Student: The target is the bacterial ribonuclease P protein component: MRFRPEQHLRRQDEIRVVRTEGRRFDARSFTAWWRPIPADPVTPRSLPRACVIASTAAVGNAVHRNRAKRRLRELFRAHQKQLPAQCDYLLIARAAMTQRPFPELEKNFLAACTQISAAVAKLPHG

The starting minibinder is: QPEENEGALISPEELEALAEIFDRFEQYGEENVGDENYEDFYRVKMAFEAILDELDAALEAAAQ

Backbone model:
Amino acid sequence: MRFRPEQHLRRQDEIRVVRTEGRRFDARSFTAWWRPIPADPVTPRSLPRACVIASTAAVGNAVHRNRAKRRLRELFRAHQKQLPAQCDYLLIARAAMTQRPFPELEKNFLAACTQISAAVAKLPHG
Amino acid sequence: QPEENEGALISPEELEALAEIFDRFEQYGEENVGDENYEDFYRVKMAFEAILDELDAALEAAAQ
């Protein structure tokens, strides 16, 4: 399954809204911010959108940042069906994204999928 | 790629510089490319990233 161009959350105002109005989950190797998007019956969303970030302070130089972003994007691509589709995501890499084995990172990502899905299922109106 | 016949294709310092160029390219495109051109930008970005990934892996293998 691909991480399609239309799934890239790239507008700065939309990214900011996820950070300011969303919920935070510490997935150990990365931080996930997530925000439910109101359903639109005219153009319903079937796939989640994501922005992936790696900072110098958290991850290191450009080689490390690109590696961290690549790994986190791969996890999103592979497991996106386990995330609620009606949400926007901001995924912020930590140093572990470049330092730990991929199976460990995958376990962290799947745990985030489980916790976010459970949280979405429990969302009340209000 | 099996072996390096005349030395490393790229040094660690050169890879760092190239990765920095990619970082700036990605940031510029994500912030400025209009919706009508984004799919083309995205395709170029993915190709560029794949090249960096291969060079990074090659340097890691050479260091082993």
């Amino acid at each position: 399954m691909r991480f399609r161009p239309e799934q890239h959350l790239r507008r700065q105002d939309e990214i900011r809204v996820v950070r300011t109005e969303g919920r935070r989950f510490d997935a150990r190797s990365f931080t996930a911010w997530w925000r439910p998007i109101p359903a639109d019956p005219v153009t319903p969303r079937s796939l989640p959108r994501a922005c992936v970030i790696a900072s110098t302070a958290a991850v290191g130089n450009a080689v490390h940042r690109n590696r961290a972003k690549r790994r986190l994007r791969e996890l999103f691509r592979a497991h996106q069906k386990q995330l609620p589709a009606q949400c926007d995501y901001l995924l912020i890499a930590r140093a572990a994204m470049t330092q730990r084995p991929f199976p460990e990172l995958e376990k962290n990502f799947l745990a985030a999928c489980t916790q976010i899905s459970a949280a979405v299922a429990k969302l009340p109106h209000g | 790629q099996p072996e390096e016949n005349e030395g490393a294709l790229i040094s660690p310092e050169e890879l760092e510089a190239l990765a920095e160029i990619f970082d700036r390219f990605e940031q510029y495109g994500e912030e400025n490319v209009g919706d009508e051109n984004y799919e083309d930008f995205y395709r170029v970005k993915m190709a560029f990233e794949a090249i960096l990934d291969e060079l990074d892996a090659a340097l890691e293998a050479a260091a082993q």

Tutor: All the structures and binding outcomes here are computed, not measured.

Student: How does mutating the binder's phenylalanine 22 to leucine and tyrosine 42 to tryptophan alter the interaction?

Tutor: The predicted interaction is about the same, so the starting design remains the current lead. Leu22 rests against target Asn66, as phenylalanine does. Trp42 gives up tyrosine's hydrogen bonds to target His8 and the Phe3 backbone, and packs against Phe3, His8 and Arg73. Binder Tyr38 picks up a hydrogen bond to His8, and binder Glu30 a salt bridge to target Arg10, which may compensate.

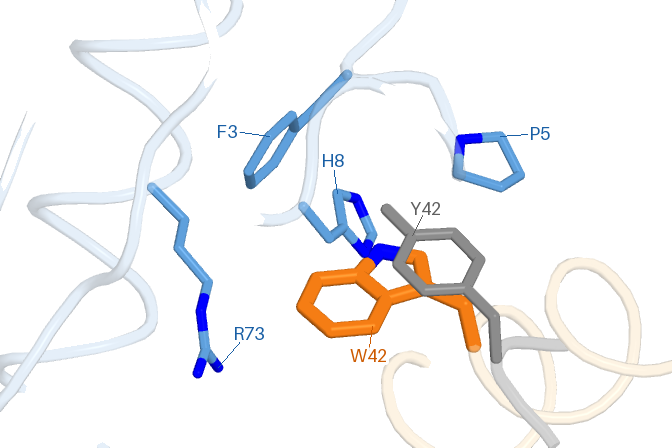
Tyrosine 42 to tryptophan near target Phe3, Pro5, His8 and Arg73, with the old side chain gray, the new one orange and target residues blue. In every panel, a dashed line is a polar contact in that particular model; a bond that most other predictions lack is treated as absent in the text.

Student: With glutamate 16 to leucine and aspartate 53 to glutamate, is the binder going to bind worse?

Tutor: No, the prediction is far better, and this becomes the current lead. On the binder's second helix, Leu16 loses glutamate's hydrogen bonds but still packs against target Asn61 and Val63; a greasy side chain plausibly suits that valine. On the third helix, Glu53 touches target Arg70 without the old salt bridge, which binder Asp56 takes over. Binder Glu20 loses its bridge to target Arg65. Either mutation could carry the gain.

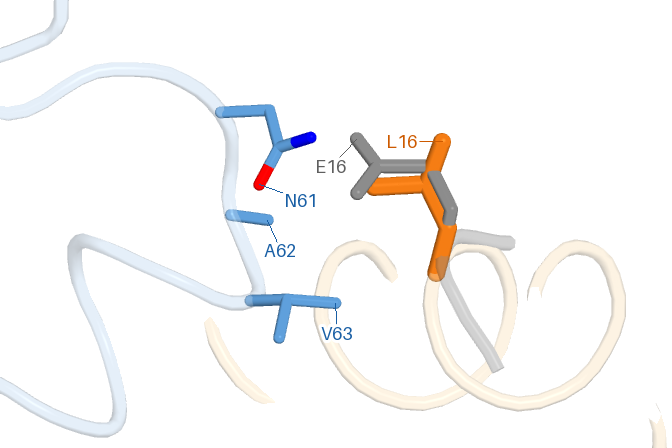
Glutamate 16 to leucine, with target Asn61, Ala62 and Val63.

Student: Is binding impaired by alanine 19 to serine plus tyrosine 38 to tryptophan?

Tutor: Not at all; predicted binding is enhanced, and both join the current lead. Ser19 keeps alanine's contacts with target Ala62 and Val63. Trp38 lies against target Pro5 and Arg10, dropping a His8 contact but adding a hydrogen bond to the Pro5 backbone. A broad ring with its own hydrogen-bond donor may suit this patch, though serine's share is unknown.

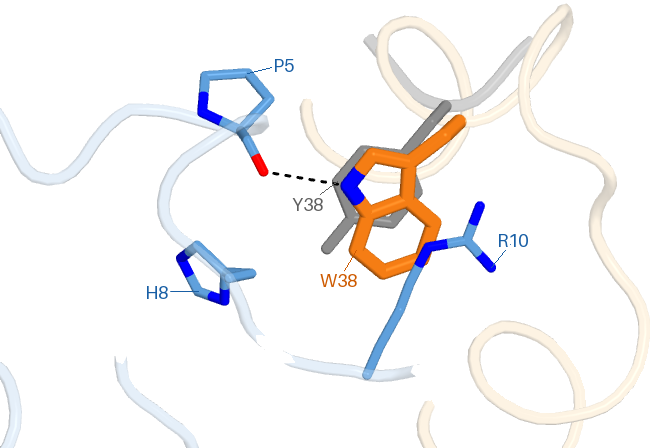
Tyrosine 38 to tryptophan, with target Pro5, His8 and Arg10.

Student: Up, down or flat: binding after glutamate 26 to tyrosine and aspartate 56 to glutamate?

Tutor: Sharply down in the prediction, with no reliable placement of the binder. In the current lead, Glu26 forms salt bridges with target Lys69 and Arg73, and Asp56 with target Arg67 and Arg70. Tyrosine removes one charge and glutamate extends the other's reach, so either could disturb those pairings.

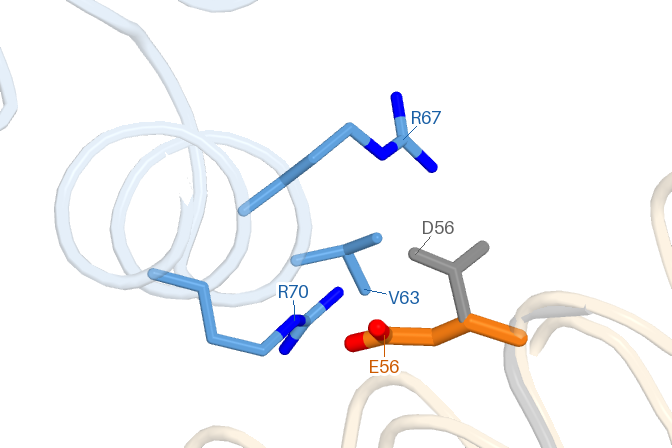
Aspartate 56 to glutamate, overlaid on the earlier design's pose, with target Val63, Arg67 and Arg70.

Student: Is binding gained or reduced with aspartate 35 to histidine and alanine 57 to asparagine?

Tutor: Neither; it is predicted to be about unchanged, so the current lead stays. Asp35 pairs with target Arg10 and Arg11, whereas His35 only grazes Arg10. Position 57 has no lasting target contact either way. Binder Glu30 gains a hydrogen bond to target His8 as binder Tyr42 loses one. The salt bridges at 35 seem dispensable here.

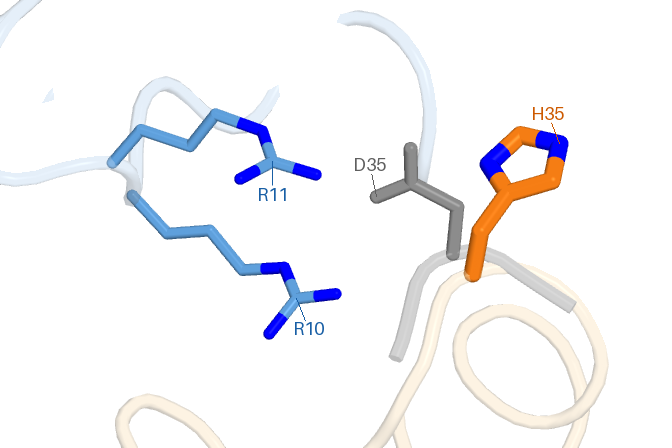
Aspartate 35 to histidine, with target Arg10 and Arg11.

Student: Give me a call on tryptophan 38 to glutamate with aspartate 56 to histidine: keep, cut or indifferent?

Tutor: Cut; predicted binding is far worse, and no convincing complex emerges. Glutamate cannot supply Trp38's broad surface against target Pro5 and Arg10, and histidine lacks the negative charge that Asp56 offers target Arg67 and Arg70. Either loss might be enough.

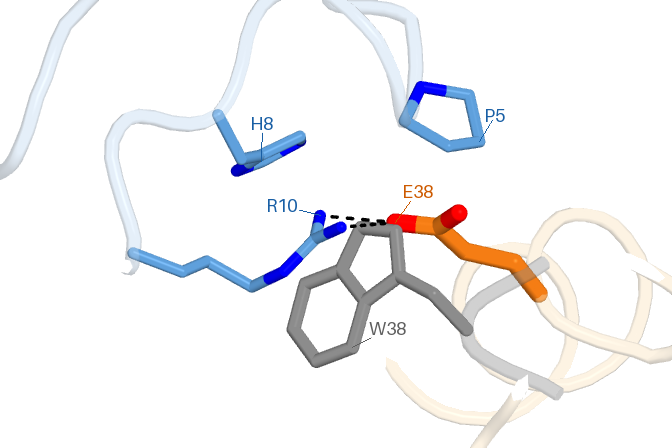
Tryptophan 38 to glutamate, with target Pro5, His8 and Arg10.

Student: What do phenylalanine 22 to tyrosine and methionine 46 to tyrosine do to the interaction?

Tutor: The modelled interaction is diminished, so neither is kept. Residue 22 still meets target Asn66, and residue 46 has no steady target partner before or after. Binder Tyr42 loses its hydrogen bond to target His8, but that also happens harmlessly in round five, so the contacts leave this drop unexplained.

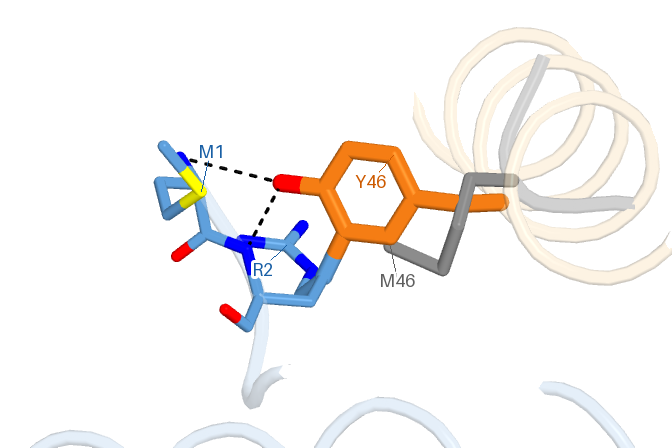
Methionine 46 to tyrosine, with target Met1 and Arg2.

Student: Will a variant with serine 19 to alanine and lysine 45 to isoleucine bind worse?

Tutor: Yes, far worse by prediction, with no trustworthy binding position, so it is dropped. Ser19 sits against target Ala62 and Val63, but alanine does too in earlier designs, which casts suspicion on position 45. Lys45 lies near target Arg73, so removing its like charge might seem helpful. Perhaps lysine supports the binder's own helix or neighbouring acids, though the contacts don't say.

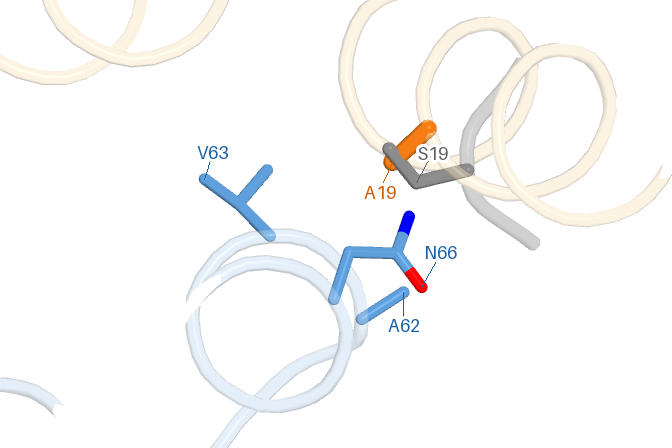
Serine 19 to alanine, with target Ala62, Val63 and Asn66.

Student: Do glutamate 31 to aspartate and arginine 43 to aspartate impair binding?

Tutor: No, predicted binding is preserved, and the current lead stands. Neither position holds a steady contact with the target before or after, which probably explains why even a charge reversal is tolerated.

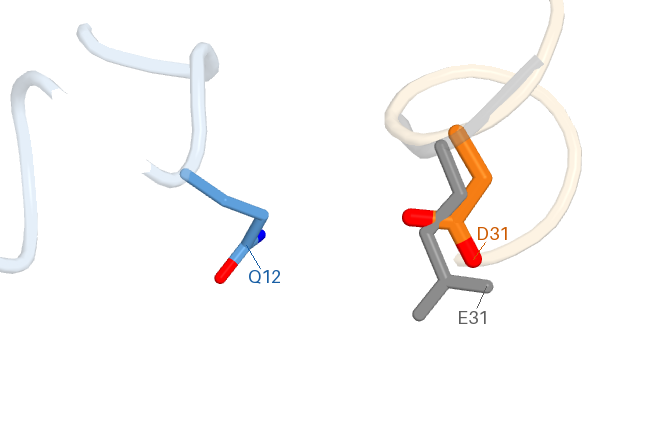
Glutamate 31 to aspartate, with target Gln12.

Student: After glutamate 30 to isoleucine and glutamate 53 to leucine, is binding up, down or flat?

Tutor: Down, as computed, so both are discarded. Glu30 only brushes target Arg10, while Ile30 packs against it and forms a backbone hydrogen bond. Leu53 still touches target Arg70, but binder Asp56 loses its salt bridge to that arginine. That loss may outweigh the added packing.

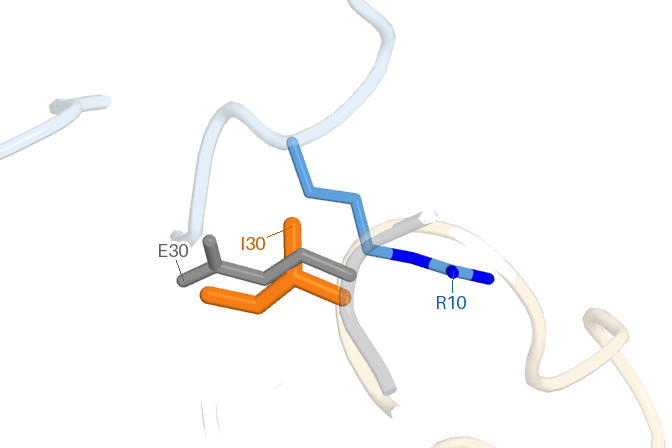
Glutamate 30 to isoleucine, with target Arg10.

Student: Do glutamate 39 to methionine and aspartate 56 to glutamate gain or reduce binding?

Tutor: They greatly reduce predicted binding, and the current lead is retained. Met39 packs against target Pro5, which glutamate hardly reaches. Glu56 keeps the salt bridges to target Arg67 and Arg70 and adds contact with Val63. These contacts don't account for the fall, but Glu56 also appears in round four's steep drop, suggesting that the shorter aspartate fits better.

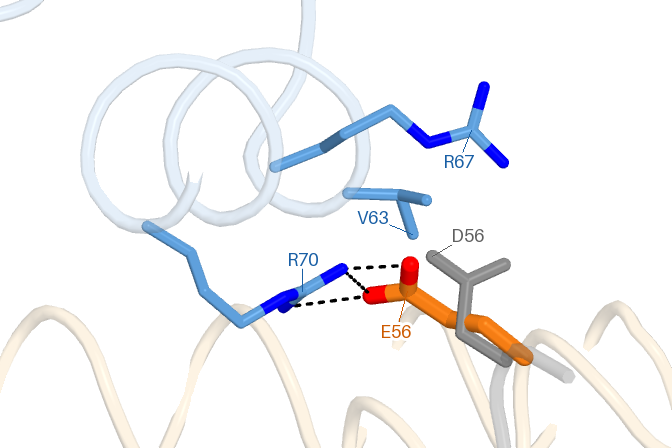
Aspartate 56 to glutamate, with target Val63, Arg67 and Arg70.

Student: Keep, cut or indifferent: glutamate 26 to lysine with aspartate 35 to glutamate?

Tutor: Cut; expected binding falls steeply, and the binder's placement becomes uncertain. Lysine puts a positive charge where Glu26 pairs with target Lys69 and Arg73. Glu35 retains the charge that Asp35 presents to target Arg10 and Arg11, and that position tolerates histidine, so repulsion at 26 is the likelier cause.

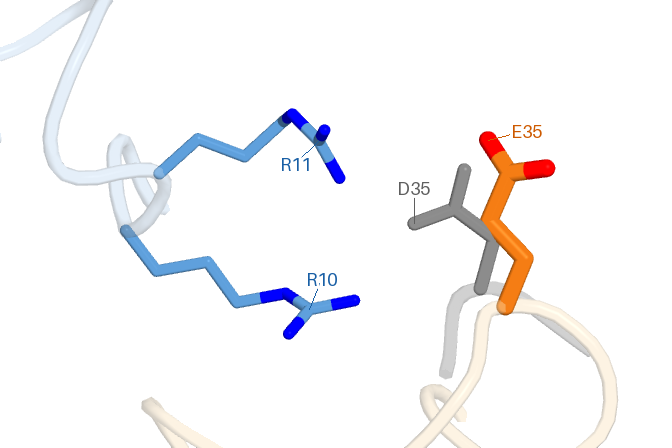
Aspartate 35 to glutamate, overlaid on the earlier design's pose, with target Arg10 and Arg11.

Student: How does the interaction respond to serine 19 to tyrosine and glutamate 26 to tyrosine?

Tutor: It is predicted to weaken greatly, with no dependable docking, so neither carries forward. A bulky ring may not fit where little Ser19 meets target Ala62 and Val63. Tyr26 again forfeits the charge pairing with target Lys69 and Arg73, so crowding at 19 is only a possibility.

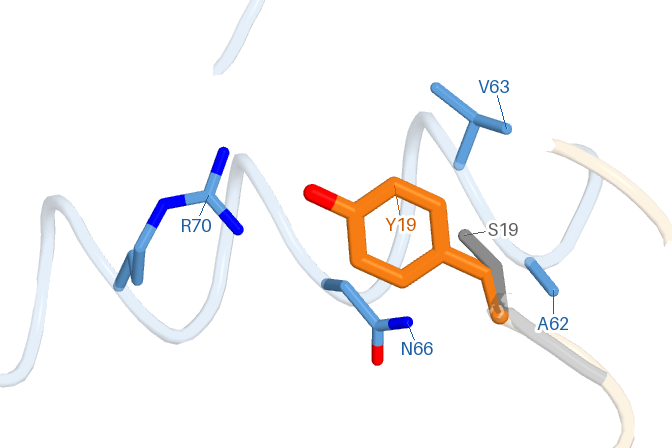
Serine 19 to tyrosine, overlaid on the earlier design's pose, with target Ala62, Val63, Asn66 and Arg70.

Student: Is the variant with glutamate 26 to threonine and glutamate 53 to lysine going to bind worse?

Tutor: Yes, much worse in the prediction, again without a credible complex, so the current lead holds. Threonine is too short and uncharged to replace Glu26's bridges to target Lys69 and Arg73. Lys53 brings a positive charge where glutamate touches target Arg70. Every replacement of Glu26 accompanies a large loss, which implicates it, although it never changes alone.

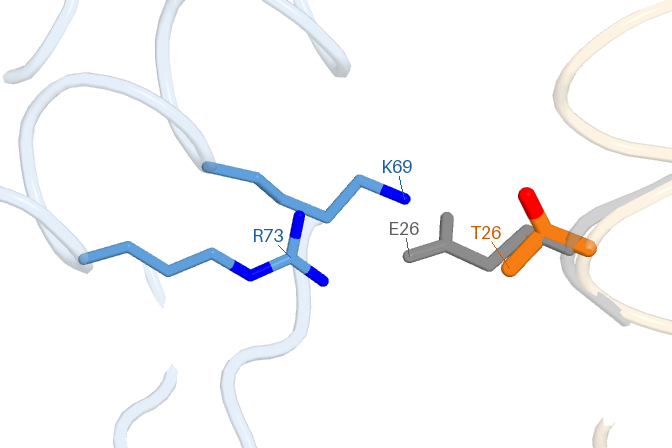
Glutamate 26 to threonine, overlaid on the earlier design's pose, with target Lys69 and Arg73.

Student: Is binding impaired by glutamate 30 to aspartate and glutamate 53 to arginine?

Tutor: No, predicted binding improves, making this the current lead. Where Glu30 only skims target Arg10, Asp30 packs against it and hydrogen-bonds to target His8. Binder Asp35 loses its bridge to target Arg11. Arg53 packs against target Arg70 despite the like charge, as arginines can by stacking. The credit can't be divided, but position 53 apparently doesn't need an acid.

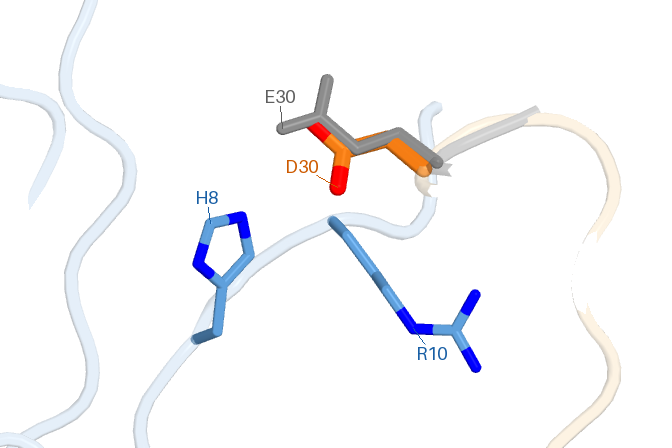
Glutamate 30 to aspartate, with target His8 and Arg10.

Student: Up, down or flat with aspartate 30 to tyrosine and lysine 45 to threonine?

Tutor: Far down, as modelled, with no well-defined binding position, so both are dropped. Tyrosine may be too large to reproduce Asp30's contacts with target His8 and Arg10. Threonine removes the like charge near target Arg73, yet as in round eight, replacing Lys45 accompanies a large loss.

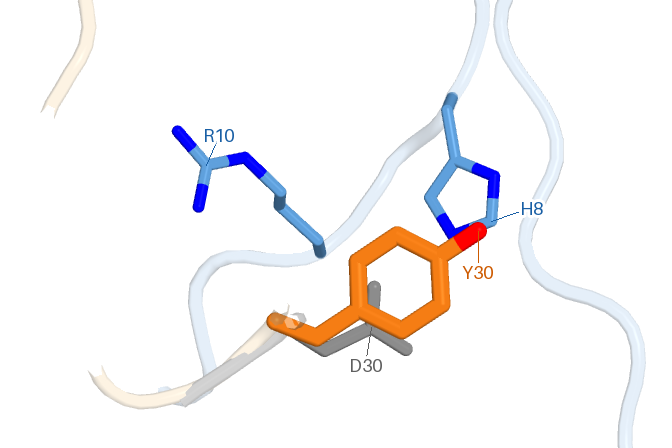
Aspartate 30 to tyrosine, overlaid on the earlier design's pose, with target His8 and Arg10.

Student: Which design comes out best overall?

Tutor: The one from round fifteen, carrying Leu16, Ser19, Asp30, Trp38 and Arg53. It is predicted to bind far better than the start, with a confidently modelled interface.

Its sequence is: QPEENEGALISPEELLALSEIFDRFEQYGDENVGDENWEDFYRVKMAFEAILRELDAALEAAAQ

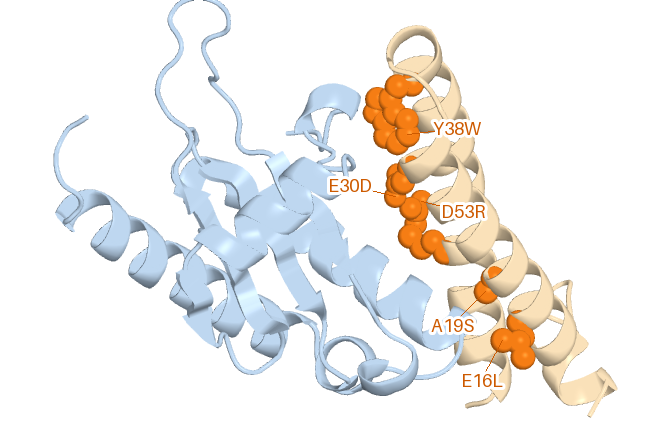
The final complex, with the target pale blue, the binder pale orange and side chains that differ from the start as orange spheres.

Student: What does this target want from a binder?

Tutor: The predictions favor acids facing its positively charged helix: binder Glu26 for target Lys69 and Arg73, and the short Asp56 for target Arg67 and Arg70. Binder Asp23 and Glu49 also form salt bridges there, though neither is varied. Around target Val63, they favor leucines at binder positions 15 and 16 and a small residue at 19. Around target Pro5, His8 and Arg10, they favor the binder's aromatic Trp38 and Tyr42, alongside Asp30. Binder position 53 accepts glutamate or arginine against target Arg70.

They argue against removing the charge at binder position 26, lengthening or neutralizing Asp56, replacing Lys45, and putting bulky rings at 19 or 30. Because the mutations come in pairs, each of these preferences remains an inference.